# Side-chain variation in a minibinder designed against TraD

The target is the conjugal transfer protein TraD from Pseudomonadota.

Target sequence: MLRHLSATLAALQRNRAARNRRQAAQARNDMRAWQVERRKRTRHLIELGGLVVKAGIVELTKDDRATIYGALLWISAKLQSHEGERARRSWAAKGRQAFDVEQREEPTGRQLSRRRTPVDPRL

Starting binder sequence: SEDEILETVVKAADEVQDGLDKEMQSELRATESEEEKEEIKEFFQSLNKKVEAEAIAVYVKLLMEAKQ

Predicted structure:
């Protein structure tokens, strides 16, 4: 009788400790997941800013914010037009070509760059 | 190289935002009012967006300097 009571109490203590460890692990996982999502967003936005520079837009517009914004509005209007699907495909092909040239000039780790760019529908 | 600049800027932004997360958690733990907790979260969200904007600006500037 006393041995059964002692065994039961030990089992209850182990269950409480296991529950506490699970709860702490869940809180850590929730925080890390949120940080991961923010890091992906921040990196993505940084990469988008870099495309403006890589395309030569800053030099070509003499870094004029109004001119850059106007050019982006023109792009938006083109994509919304009946020619938009053709424009999107043509621009995607041009962008892939530019990324492929860049990859050949810096070969180490460049295969991962395709995973950081928009998905190619033909992959 | 551009990849080295990108990783440097991304890492710097990550470190700043991780520090802000720790500060936010400290303030949330010291606060019992749910209304005040929401104000703290909104304040730190605004700071995180500012860090993001600064990181973008820094990356753009560094890329322009590297292309000279």
């Amino acid at each position: 009788m006393l041995r059964h009571l002692s065994a039961t109490l030990a089992a209850l203590q182990r269950n409480r400790a296991a529950r506490n460890r699970r709860q702490a692990a869940q809180a850590r996982n929730d925080m890390r997941a949120w940080q991961v999502e923010r890091r992906k967003r921040t990196r993505h936005l940084i990469e988008l800013g870099g495309l403006v520079v890589k395309a030569g837009i800053v030099e070509l517009t003499k870094d004029d914010r109004a001119t850059i914004y106007g050019a982006l509005l023109w792009i938006s209007a083109k994509l919304q037009s009946h020619e938009g699907e053709r424009a999107r495909r043509s621009w995607a092909a041009k962008g892939r070509q530019a990324f492929d040239v860049e990859q050949r000039e810096e070969p180490t780790g460049r295969q991962l760059s395709r995973r950081r760019t928009p998905v190619d529908p033909r992959l | 190289s551009e990849d080295e600049i990108l990783e440097t800027v991304v890492k710097a932004a990550d470190e700043v935002q991780d520090g802000l997360d720790k500060e936010m958690q400290s303030e949330l733990r010291a606060t019992e009012s749910e209304e005040e907790k929401e104000e703290i979260k909104e304040f730190f969200q605004s700071l995180n967006k500012k860090v993001e904007a600064e990181a973008i600006a820094v990356y753009v500037k560094l890329l322009m300097e590297a292309k000279q």

All structures and effects on binding described here are computational predictions, not measurements.

1. Relative to the starting design, the pair V10E and A55K is predicted to bind far worse. Binder V10, on helix 1, originally rests against target R43, and binder A55, on helix 2, against target I46. The variant cannot be placed reliably on the target. Burying charges at these small nonpolar sites may be costly, although the two effects cannot be separated. The starting design remains the current lead.

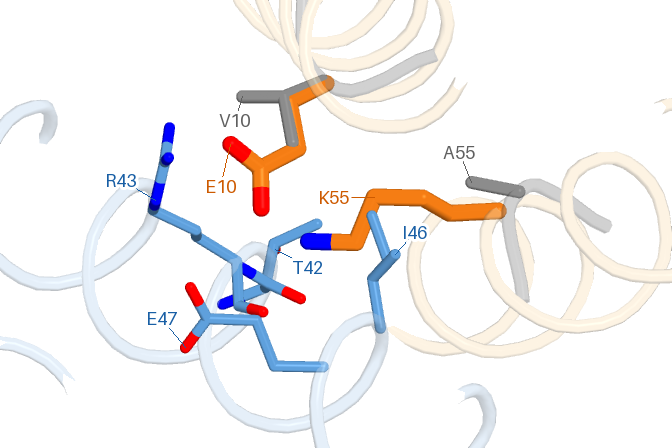
V10E and A55K laid onto the earlier pose near target T42, R43, I46 and E47, with old side chains gray, new ones orange and target residues blue. Dashes in these pictures mark polar contacts in a single prediction; the discussion ignores those that don't recur across predictions.

2. K67R is expected to make the binder tighter than the current lead. Near the end of helix 2, the lysine hydrogen-bonds to the backbone of target V53 and pairs with target E59. Arginine instead forms a salt bridge with target E102 and lies against target K54, which binder L63 now also touches. The new pairing and packing seem to outweigh the closeness of two positive charges. K67R is carried forward.

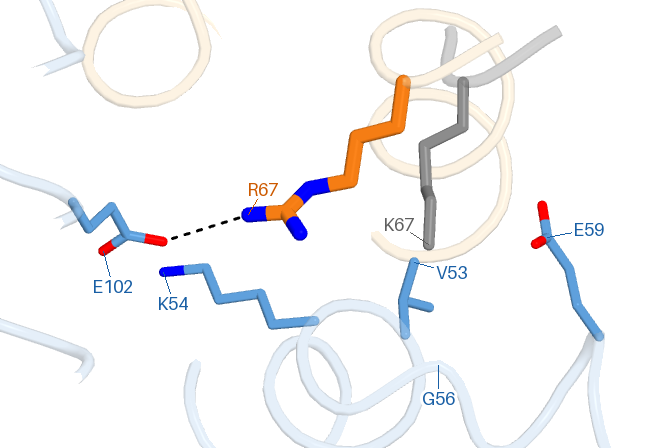
K67R with target V53, K54, E59 and E102.

3. In predicted binding, D18Q leaves the design on par with the current lead. The helix 1 aspartate forms salt bridges with target R38 and R39, whereas glutamine only grazes target Q35 and R38. Binder D14 gains a salt bridge to target R39 and binder V10 packs against the same arginine, which may offset the loss. The mutation is not kept.

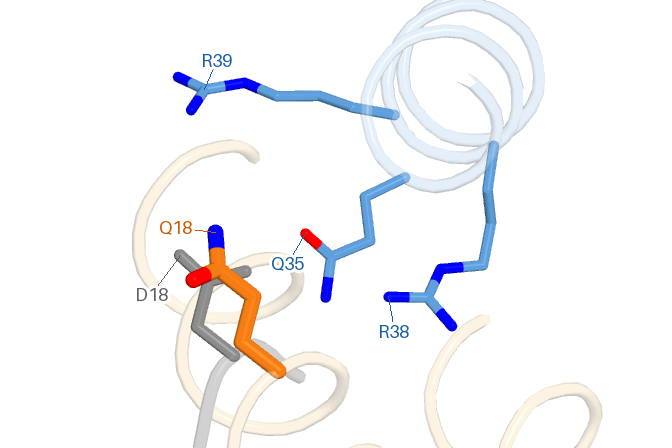
D18Q with target Q35, R38 and R39.

4. With R67E, the modelled complex weakens. The binder loses its salt bridge to target E102, and neither position 67 nor L63 still packs against target K54. The glutamate also sits near the acidic target E59. Since both lysine and arginine find an acidic partner here, the position appears to prefer a positive charge. R67 stays.

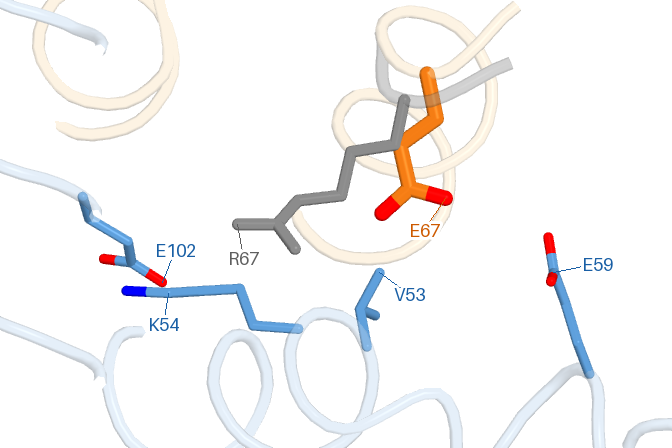
R67E with target V53, K54, E59 and E102.

5. When L63H is tried, computed binding drops. The helix 2 leucine covers target G50, V53 and K54, while histidine reaches only the first two. The pose shifts, and binder R67 leaves target K54 and E102 for E59. A polar ring is probably a poorer match than leucine for this glycine and valine surface. L63 is retained.

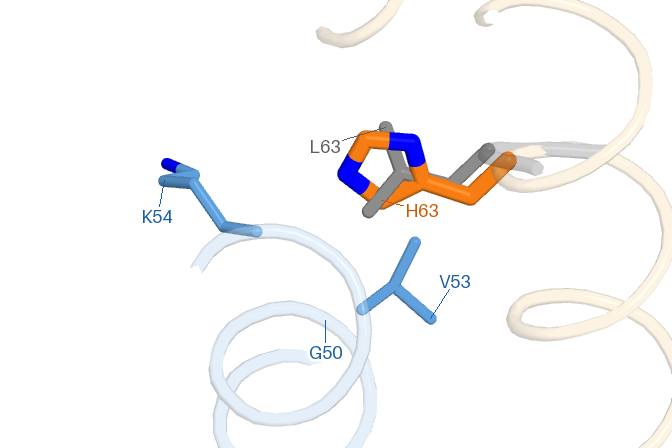
L63H with target G50, V53 and K54.

6. Compared with the current lead, a design carrying V10W and E52Y is predicted to bind worse. Tryptophan keeps the valine's contact with target R43, reaches target I46 and hydrogen-bonds to the backbone of target R39. On helix 2, tyrosine retains packing against target L45 but gives up the glutamate's salt bridge to target R41 and hydrogen bond to target T42. These polar losses may outweigh the added packing, but neither mutation is tested alone. Both are set aside.

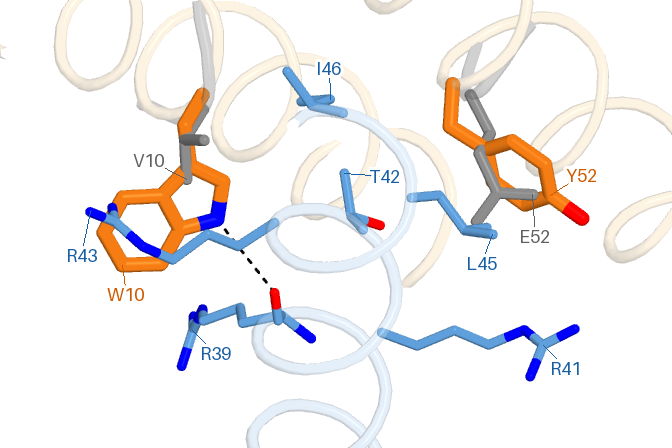
V10W and E52Y with target R39, R41, T42, R43, L45 and I46.

7. Together, E2D and V9F are expected to give a far looser binder than the current lead. Binder E2 lies near the acidic target E102 and E106, making a backbone hydrogen bond to the latter, and binder V9 just brushes target I46. No dependable pose emerges for the variant. The phenyl ring might crowd the interface, but the shorter acid could also contribute. Neither is adopted.

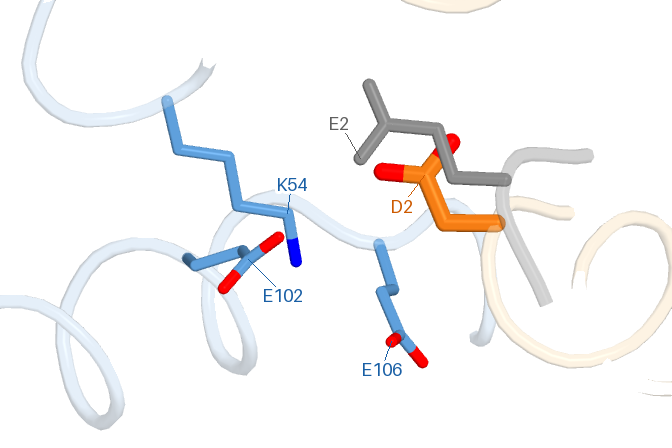
E2D with target K54, E102 and E106.

8. In modelled affinity, A13L makes the binder far inferior to the current lead. The helix 1 alanine lightly touches target T42, and with leucine in its place the binding geometry becomes uncertain. A plausible reading is that this site has room for little more than a methyl group, so a light contact need not signal space to fill. A13 stays.

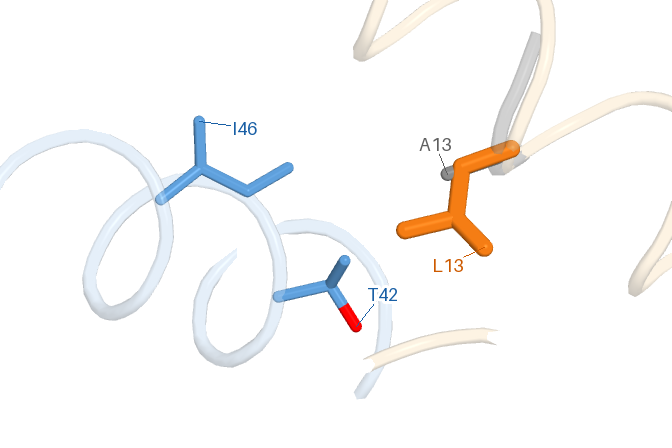
A13L laid onto the earlier pose, with target T42 and I46.

9. With V9I, the predicted complex is about as stable as before. Like valine, isoleucine makes only glancing contact with target I46. The extra carbon seems to be tolerated without adding useful packing, and the current lead is unchanged.

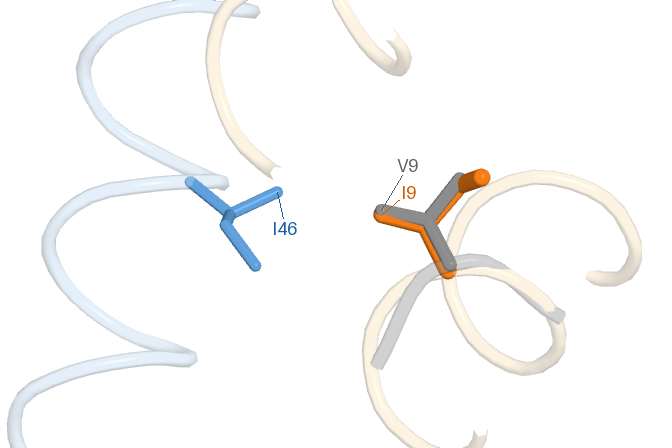
V9I with target I46.

10. When T8I and M64R are tried together, computed binding holds steady. Binder position 8 has no persistent target contact with either side chain. On helix 2, arginine preserves the methionine's packing against target V53 and V58 and adds salt bridges to target E59 and D63. These bring no evident gain for the pair, perhaps because exposed charges are already well solvated. Neither mutation is carried forward.

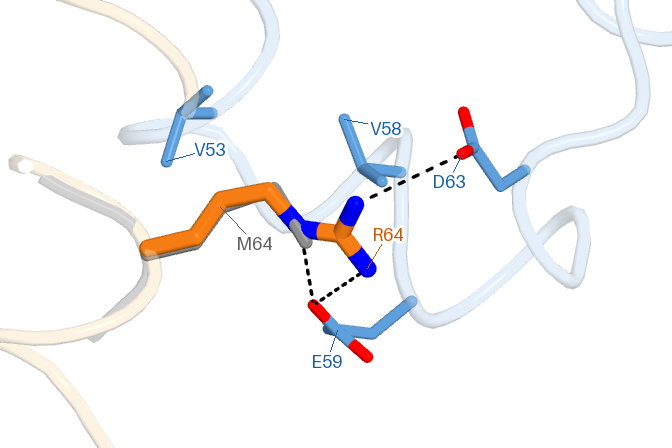
M64R with target V53, V58, E59 and D63.

11. Relative to the current lead, the combination of L6F and Q45L is predicted to bind better. Binder L6 packs against target E47, whereas phenylalanine spreads across target R43, I46 and E47. On helix 2, Q45 has no lasting target contact, and its replacement skims target W34. Binder N48 also gains packing and a hydrogen bond with target R38. Broader coverage by the ring is a plausible contributor, though its share is not isolated. Both mutations enter the current lead.

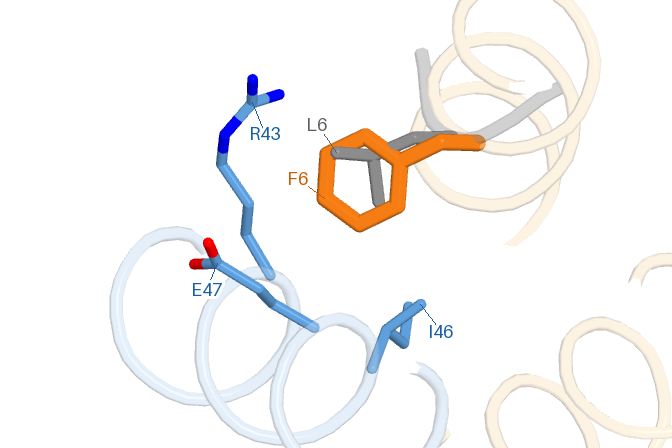
L6F with target R43, I46 and E47.

12. F6D is expected to make the binder far looser than the current lead. The ring covering target R43, I46 and E47 is removed, and the variant has no trustworthy placement. Aspartate offers little nonpolar surface and would put a negative charge near target E47, which may explain why it suits a site that accepts leucine or phenylalanine so poorly. F6 is retained.

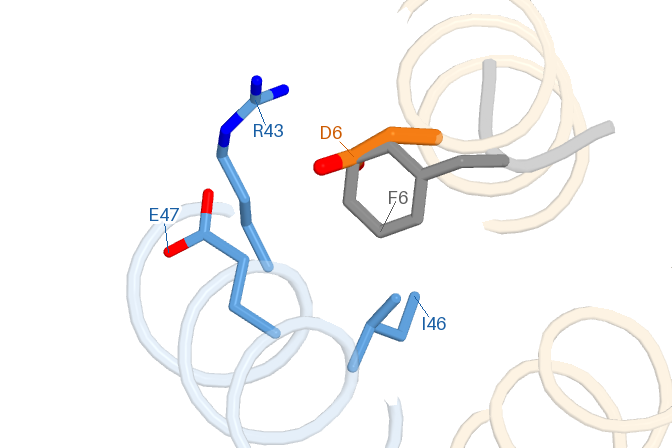
F6D with target R43, I46 and E47.

13. In predicted binding, D21F is level with the current lead. The helix 1 aspartate touches target M31, hydrogen-bonds to target Q35 and pairs with target R38. Phenylalanine instead lies against target M31, W34 and Q35. Binder Q17 and D18 also lose interactions with target R38 while gaining hydrogen bonds to target T42 and Q35, respectively. Gains and losses appear to cancel, and D21 stays.

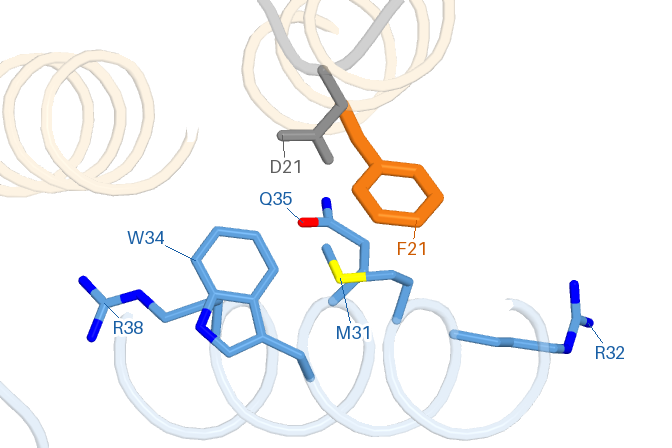
D21F with target M31, W34, Q35 and R38.

14. With D21M and Y59N, the modelled complex weakens greatly. Methionine replaces the aspartate's polar interactions with packing against target M31, W34 and Q35, much as phenylalanine does. On helix 2, Y59 spans target I46 and G50; asparagine touches I46 and hydrogen-bonds to its backbone but no longer reaches G50. Binder N48 and L63 also lose contact with target R38 and K54, respectively. The neutral result for D21F casts suspicion on the loss of tyrosine, but Y59N is not tested alone. Neither mutation is kept.

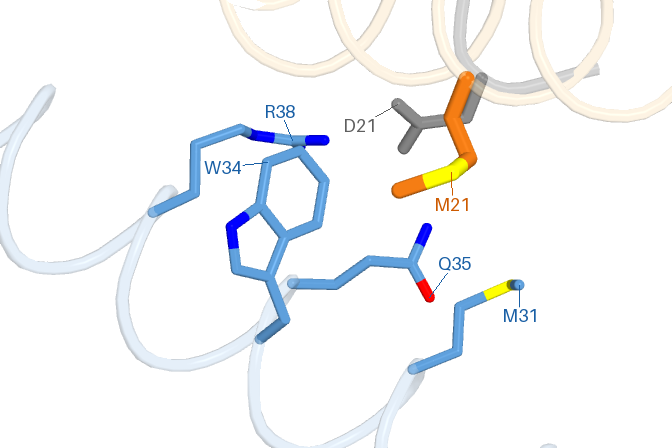
D21M with target M31, W34, Q35 and R38.

15. On introducing L63D, computed binding falls. Of the leucine's contacts with target G50, V53 and K54, aspartate keeps only V53. As with histidine, a more polar side chain covers less of this patch, supporting the inference that it favors an aliphatic partner. The current lead stands.

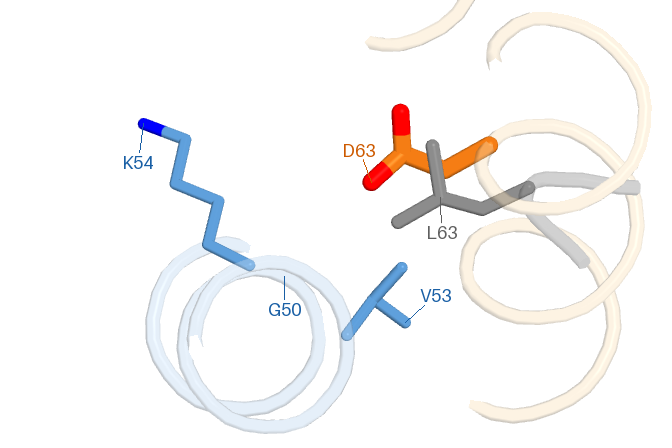
L63D with target G50, V53 and K54.

16. Against the current lead, Q25F is predicted to bind better. The helix 1 glutamine scarcely reaches target M31, while phenylalanine packs against target D30, M31 and W34. Binder D14 gains salt bridges to target R38 and R39, and binder Q17 a hydrogen bond to target T42, although binder D21 and N48 lose hydrogen bonds. The target's methionine and tryptophan probably offer a favorable nonpolar surface for the ring. Q25F is carried forward.

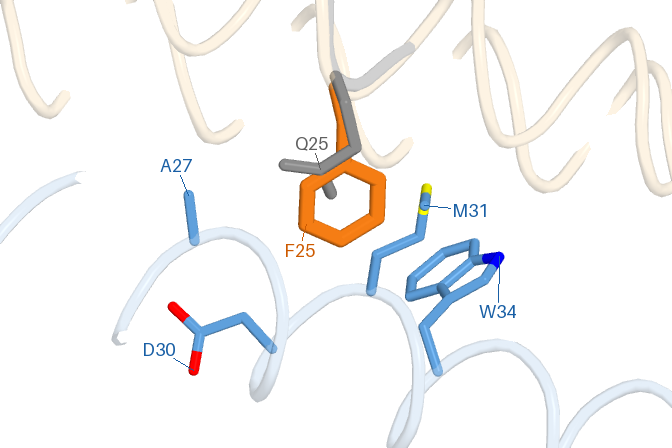
Q25F, with the old binder laid onto the new pose, beside target A27, D30, M31 and W34.

17. D3E is expected to make the binder neither tighter nor looser than the current lead. At the start of helix 1, either acid sits close to target E106, so lengthening the side chain presumably leaves any repulsion unrelieved. The mutation is not adopted.

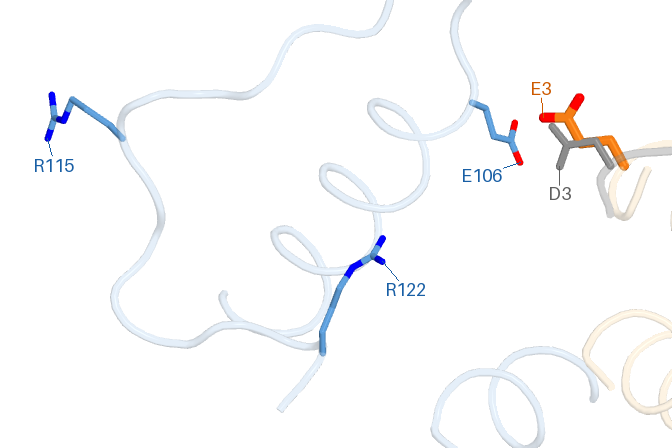
D3E with target E106, R115 and R122.

The best design overall is design 16, which carries L6F, Q25F, Q45L and K67R. It is predicted to bind far better than the starting design, and its interface is modelled with confidence.

Final binder sequence: SEDEIFETVVKAADEVQDGLDKEMFSELRATESEEEKEEIKEFFLSLNKKVEAEAIAVYVKLLMEARQ

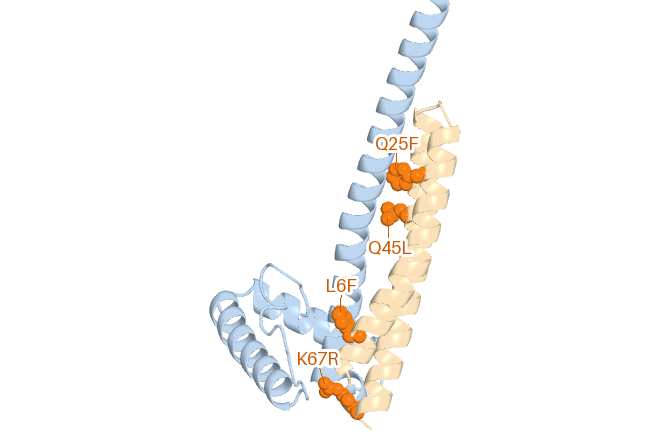
The final complex, with the target pale blue, the binder pale orange and side chains that differ from the start as orange spheres.

The predictions favor a binder that covers the nonpolar patches of the target's helical surface. Aromatic rings suit binder position 25, against target M31 and W34, and apparently position 6, against target R43, I46 and E47. On binder helix 2, A55, I56, Y59, V60, L63 and M64 line the target from L45 to V58. Leucine is preferred to histidine or aspartate at binder position 63, while position 64 appears to tolerate arginine.

Charge complementarity accompanies this packing. Binder E7, D14, D18, D21 and E52 pair with the target's cluster of R38, R39, R41 and R43, although D18Q and D21F are each tolerated. At binder position 67, arginine is favored over both lysine and glutamate. The predictions argue against an acid at binder position 6 and added bulk at position 13. Less certainly, because the evidence comes from paired mutations, they also disfavor charges at binder positions 10 and 55, large rings at 9 and 10, and the loss of E52 or Y59.